# An antibody Fv against an opossum galectin

The starting design is an antibody Fv whose heavy and light chains meet around a loop near the N-terminus of its target, a galectin from Monodelphis domestica. Structures and outcomes alike are computed, and none has been confirmed by experiment.

Target sequence: GQDKVEIHHMDLKQGMTLKLKGKINDDANGFVINLGQSPGNLDLHFNPRFGEKTIVCNSQNGGRWEQEHRDDHVCFSPGTEIKLTVTLEEDEFQVKLPDGHQVKFPNRRKCSHLPYCCVEGGISLTSFKLD

Starting design: VH: EVQLVQSGAEVKKPGASVKVSCKASGYTFTKYFIYWVRQAPGQGLEWIGEINIKVDVRNFNEKFKSRATLTVDTSTSTAYLELSSLRSEDTAVYYCARIPPEQYWGQGTLVTVSS VL: DIQMTQSPSSLSASVGDRVTITCKASQNIFFFLAWFQQKPGKAPKGLIYSADNLKSGVPSRFSGSGSGTDFTLTISSLQPEDFATYYCQQYFSESLTFGQGTKVEIK

This is the structural model for those sequences.
């Protein structure tokens, strides 16, 4: 399938939940989900890295990366379909992993509305829902 | 209540420019895109371009890219479309809109280009 | 650009009829599809967003369905005020594109 899906008019608002399903490629070493205002202006970069056994989160402002946060709870298996749930709150993003663990990342710009989503790397998006 | 109120009708000659305003109220102006769409007499809708006000980023329909300018004044919550080098086929009703998810449209501005 | 093709281009129906209008996208747009109504000389009026969400204040006789490439607008029981042109519109990509419209006329 396509290795990169860009959504430019996502309407993820504060208090909403974004539910993503994707199939992790058999040979994947990680994947990326980006949420923000535009490609160079990311409020959440969510990057599980299988080789490093960590999830790296960051934000990007005008193309410049900011301070990384890391969470070592990696519960992803290559070759499987997974579900991720992202909730946007005033002070933070909450990413619920397939096993129920939550990864939290600060909402640095205090955004209440996100138009941009990009899913890429070793995952193929199969379902995209907002509620 | 979300409202988009546009400037009045314009009559222009070929080669001139027109600047249409769109004043937004009832929501936080910088949190949403403003879209510009036109509709020629008896025709469907044609997207011109958009502005992401929060990050000051613009995207255009390639057809209009060289002739359209999108600006905003955040102090007055007003968006502007300027279309240059007008031709008779630019005669249309021009709309501003806040889309998505719920659609809010301005009342439209008739621009007539006549020789 | 993503092409949006509506069917039919026009139809005639009576008050009370069930009306179905389809919209096909040239590529997967997931649920990023809106429907709106336009009467002659009036600005468009939103009906459905995100493929199947009814805009506040829109009568429940309107419904949307579909995802991916195939979408449907249904009016369960046509009313006199529903005679208008209906458009689908995708907002998945950077550029917005519209269907050509479906004119619903009184029979």

Numbering runs sequentially along each chain and follows no antibody convention. Target His9 lies at the centre of the site, hydrogen bonded to heavy Tyr35, heavy Glu50 and the backbone of light Tyr91 and Ser93. On one side, light Phe30, Phe31 and Phe32 cover a nonpolar patch that includes target Val5, Ile7, Leu125, Phe128 and Leu130. On the other, the heavy chain meets the more polar target residues Gln37, Asn41, Ser112 and His113.

Each step edits the baseline, meaning the best design so far, and is compared with it.

## Heavy CDR-H2 and the light-chain loops

Does heavy V55N turn this design into a better or a worse binder?

A far worse binder, by prediction, so the baseline stays. In CDR-H2, heavy Val55 rests against target Gln37 and Asn41. With asparagine there, the Fv cannot be placed reliably on the target, so its new contacts are unknown. An amide might seem a natural partner for those target amides, but it pays to shed water and needs good geometry to recover that cost. A nonpolar surface may simply suit this spot better.

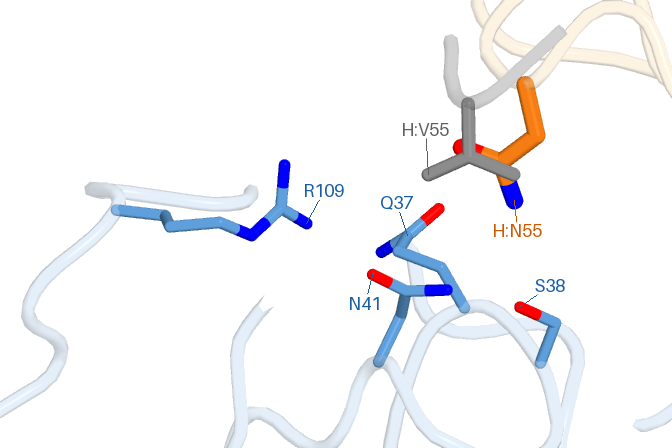
Heavy V55N is shown with the old side chain in gray, the new one in orange, and target Gln37, Ser38, Asn41 and Arg109 in blue. Only one of the repeated predictions is pictured each time, with dashes for its possible hydrogen bonds; the text goes by what most predictions agree on, which may be fewer bonds.

Would the light F32V + S93N variant bind the target better or worse than the baseline?

Far worse, the prediction says, and both edits are dropped. Light Phe32 in CDR-L1 touches target Ile7, His9, Met10 and Phe128, linking the central loop to the nonpolar patch. Light Ser93 in CDR-L3 bonds to target His9 through its backbone. The variant yields no trustworthy complex. Valine is probably too short to span what the ring covers, though asparagine could also disturb CDR-L3, and the two effects cannot be separated.

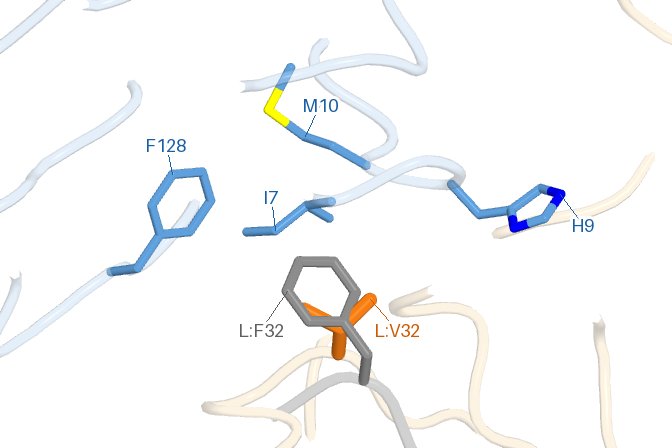
Light F32V is shown beside target Ile7, His9, Met10 and Phe128.

Does light F30L + F32N weaken or strengthen the grip on the target?

It weakens the predicted grip greatly, and the starting design remains the baseline. Light Phe30 lies against target Val5, Leu125 and Phe128, next to the surface that light Phe32 covers. With both rings gone, the binding arrangement is uncertain. Leucine keeps the nonpolar character with less surface, while asparagine brings a polar group to largely greasy neighbours. Either could be responsible, although both steps that replace light Phe32 fare badly.

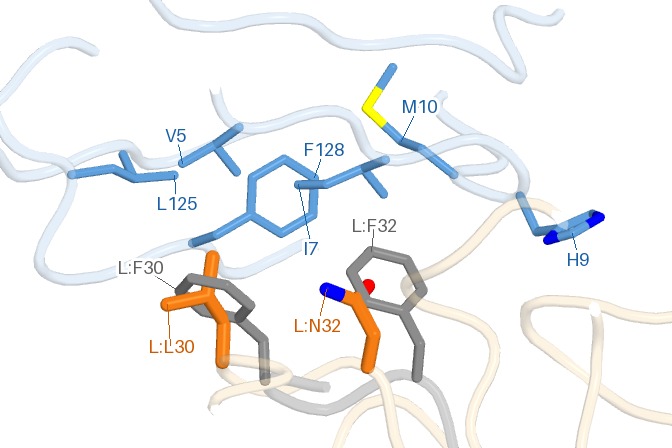
Light F30L + F32N is shown with target Val5, Ile7, His9, Met10, Leu125 and Phe128.

## Charged residues around the site

What does heavy K31D + light K55Q do to binding?

It enhances predicted binding, and both edits enter the baseline. In CDR-H1, heavy Asp31 does what the lysine does, making a hydrogen bond to target Ser112 and a backbone hydrogen bond to target His113. Light position 55, in CDR-L2, has no lasting contact with the target as either lysine or glutamine. The contacts therefore do not explain the gain. Each edit removes a positive charge, so a longer-range electrostatic effect is possible, but neither can be credited alone.

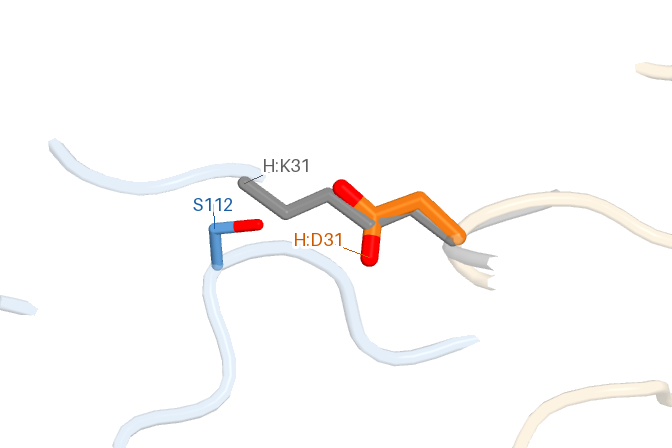
Heavy K31D is shown next to target Ser112.

Does heavy K54D + light E94Y tend to improve or spoil binding?

It is predicted to spoil it badly, and neither edit is kept. Heavy Lys54 in CDR-H2 leans on target Gln37, and light Glu94 in CDR-L3 leans on target His8. The edited complex is too uncertain to read contacts from. Aspartate shortens one side chain and reverses its charge, while tyrosine adds a bulky ring at the other position, and either might do the damage. Evidently, removing a lysine does not guarantee a gain.

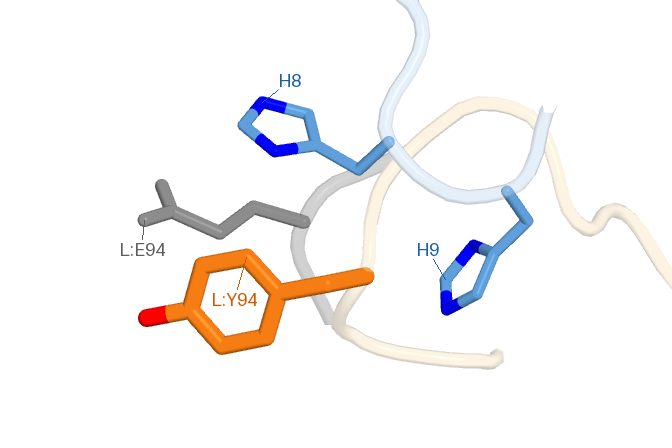
Light E94Y is shown with target His8 and His9.

## The flanks of the site and the contact at target His8

Does binding get worse or better with light F30T?

Worse, in the prediction, so the phenylalanine stays. In this baseline light Phe30 covers target Leu125 and Phe128, whereas threonine makes no consistent contact. Light Phe92 also loses touch with target Val5. Heavy Asn52 gains a hydrogen bond to target Gln37, but that apparently does not make up for leaving part of the nonpolar patch uncovered.

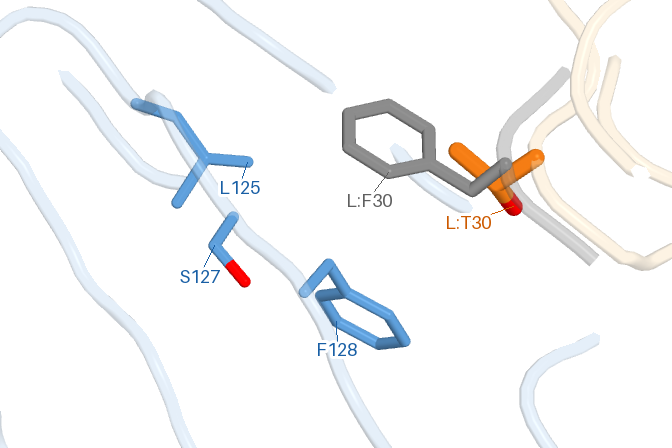
Light F30T is shown near target Leu125, Ser127 and Phe128.

Does heavy V55P make for a better or a worse binder?

Neither; predicted binding stays comparable, and the baseline keeps valine. Proline holds the contact with target Gln37 but not the one with Asn41. Elsewhere, heavy Lys54 parts from target Gln37, light Phe30 from target Phe128, and light Phe32 from target Met10, all at little apparent net cost. Since proline is tolerated where asparagine is not, a compact nonpolar side chain seems to matter more here than reaching target Asn41.

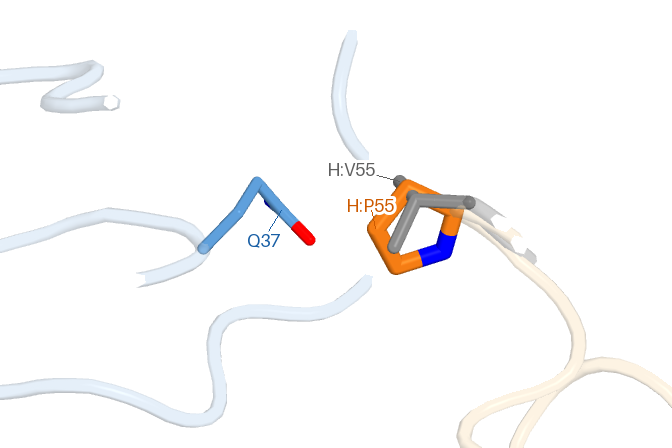
Heavy V55P is shown beside target Gln37, with the old binder laid onto the new pose.

Would the light E94N variant bind better or worse than the baseline?

Neither; it is computed to bind about the same, and the edit is not carried forward. Asparagine sits against target His8 just as glutamate does. This suggests that the negative charge at light position 94 brings little net benefit.

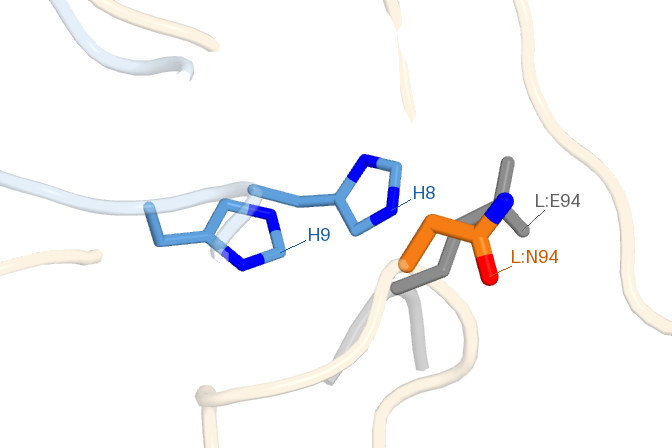
Light E94N is shown alongside target His8 and His9.

Is the grip weakened or strengthened by light F30E?

The modelled grip is weakened severely, and the baseline is unchanged. Light Phe30 lies on target Leu125 and Phe128, and with glutamate in its place no dependable binding arrangement emerges. A carboxylate is costly to bury against hydrocarbon, which may be why this edit does more harm than the uncharged threonine.

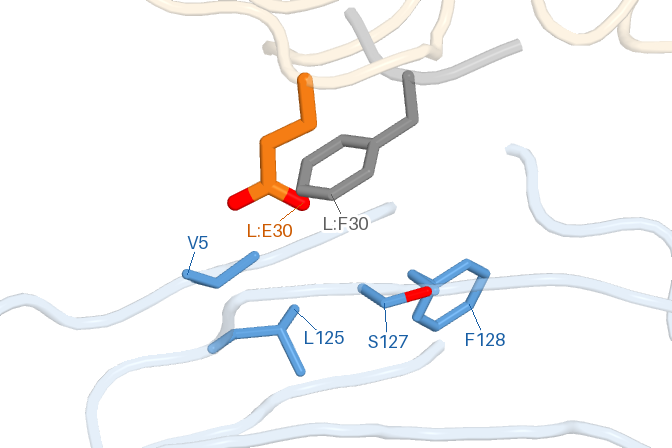
Light F30E is shown with target Val5, Leu125, Ser127 and Phe128.

What effect does light E94A have on binding?

It enhances binding in the prediction, and alanine joins the baseline. Even this small residue keeps the contact with target His8, so the rest of the glutamate seems dispensable. Heavy Asn52 also gains a hydrogen bond to target Gln37, though the same bond appears with light F30T and so does not ensure a gain. As the neutral asparagine changes little, the benefit may come from trimming polar bulk more than from losing the charge.

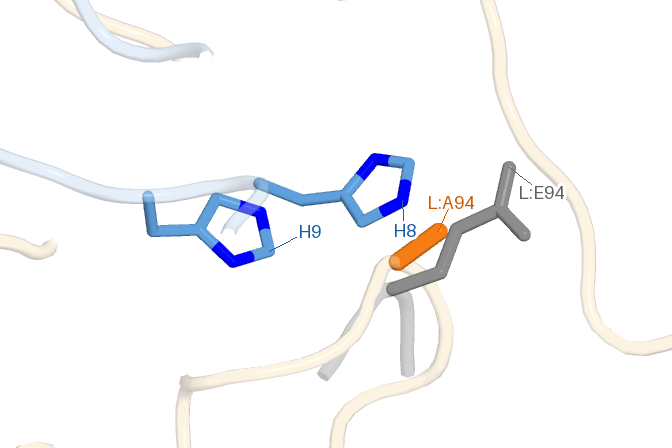
Light E94A is shown next to target His8 and His9.

Does light F30A tend to improve binding or to spoil it?

It is expected to spoil it badly, and it is discarded. In the current baseline light Phe30 reaches target Val5, Leu125 and Phe128, while alanine stays in touch with none of them. Being nonpolar is apparently not enough. Taken with threonine and glutamate, the result suggests that this position needs the reach and broad face of a large hydrophobic side chain.

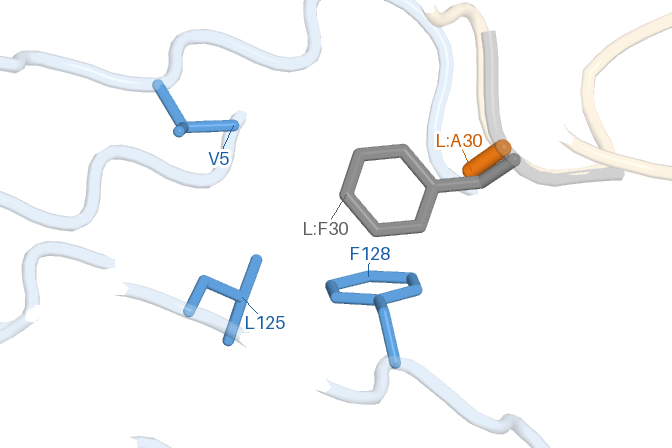
Light F30A is shown near target Val5, Leu125 and Phe128.

## CDR-L3 and CDR-H3 around target His9

Is binding worse or better with light L96E?

Worse, as computed, so leucine is retained. Light Leu96 in CDR-L3 only grazes target His9, and glutamate does no more, so the contacts do not account for the loss. An acid can pair with histidine, but no such bond appears here. One possibility is that the new charge goes unsatisfied near a histidine that heavy Glu50 already engages.

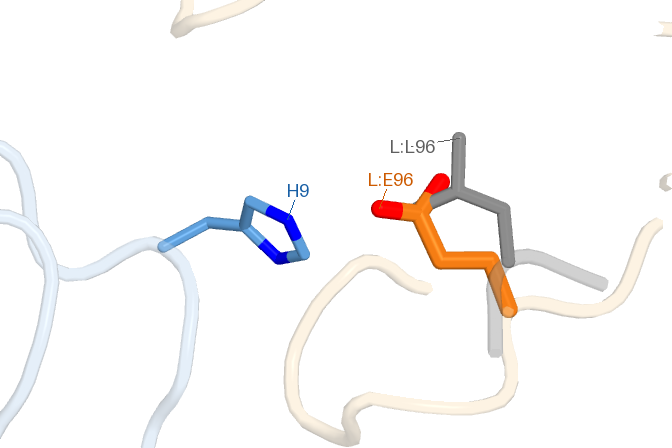
Light L96E is shown beside target His9.

Does light A94V give a better or a worse binder?

A worse binder, by prediction, and alanine stays. Both residues touch target His8, so the contacts offer no clear reason. Valine branches close to the backbone and may crowd this spot or strain the loop. Alanine now comes out ahead of both a charged residue and a larger nonpolar one, which points to small size more than greasiness as the useful property.

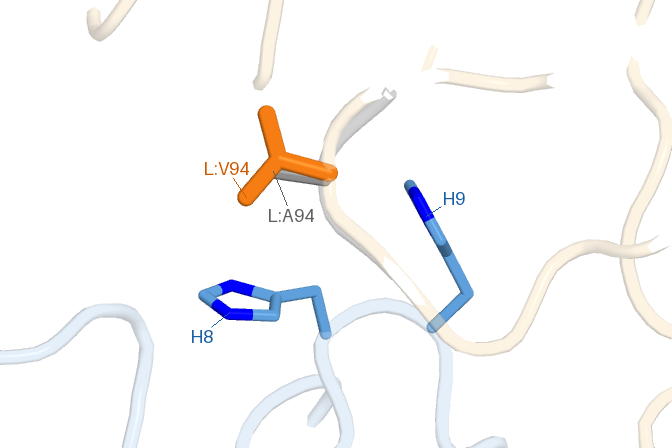
Light A94V is shown with target His8 and His9.

Would the heavy P101G variant bind the target better or worse than the baseline?

Far better, according to the prediction, and it becomes the baseline. Heavy Pro101 in CDR-H3 rests on target Asp11, which glycine only brushes. However, the neighbouring heavy Pro100 now extends its contact from target His9 to Met10 and Asp11, and light Leu96 settles against target His9. Heavy Tyr35 gives up both its hydrogen bond and its close contact with that histidine. Replacing a rigid proline with flexible glycine probably lets CDR-H3 fit the target loop more closely, enough to outweigh that loss.

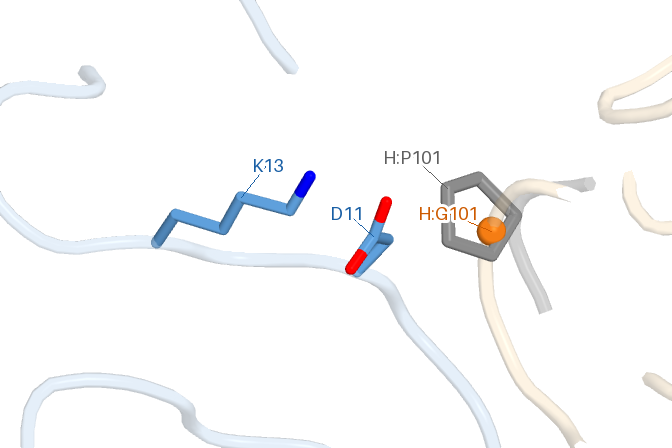
Heavy P101G is shown near target Asp11 and Lys13.

## The whole interface

The best design carries heavy K31D + P101G and light K55Q + E94A. It is predicted to bind far better than the starting design, and its interface is modelled with confidence.

Final design: VH: EVQLVQSGAEVKKPGASVKVSCKASGYTFTDYFIYWVRQAPGQGLEWIGEINIKVDVRNFNEKFKSRATLTVDTSTSTAYLELSSLRSEDTAVYYCARIPGEQYWGQGTLVTVSS VL: DIQMTQSPSSLSASVGDRVTITCKASQNIFFFLAWFQQKPGKAPKGLIYSADNLQSGVPSRFSGSGSGTDFTLTISSLQPEDFATYYCQQYFSASLTFGQGTKVEIK

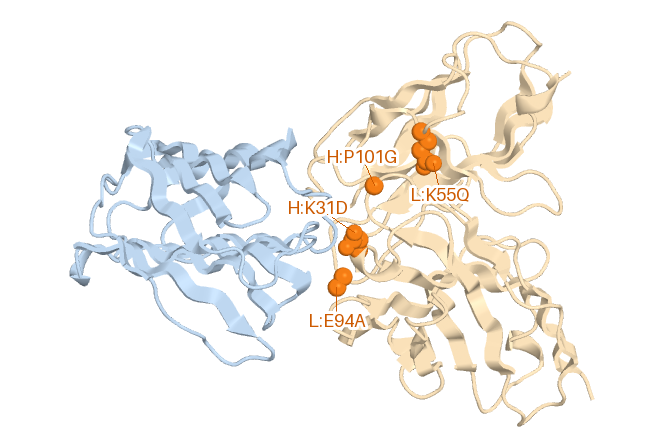
The whole final complex is shown with the target in pale blue, the binder in pale orange and the side chains that differ from the start as orange spheres.

What does this target want from a binder?

The predictions favor large aromatic side chains over the target's nonpolar strands, supplied by light Phe30, Phe31, Phe32 and Phe92. The evidence is firmest for light Phe30, since light Phe32 is changed only alongside other edits and the remaining two are untested. They also favor a well enclosed target His9, with hydrogen bonds from heavy Glu50 and the backbone of light Tyr91 and Ser93, and with heavy Phe33, heavy Pro100 and light Leu96 around it.

Beside this core, the preferred residues are small: alanine at light 94 and glycine at heavy 101. On the polar flank, heavy Asn52 bonds to target Gln37, and heavy 55 does best with a compact nonpolar residue. Heavy Asp31 and Tyr32 bond to target His113 in the final complex, though the aspartate is supported only together with light Gln55.

The predictions argue against small or charged residues at light 30, asparagine at heavy 55, glutamate at light 96 and valine at light 94. Replacing light Phe32 and introducing heavy K54D + light E94Y also look risky, although that evidence comes only from paired edits.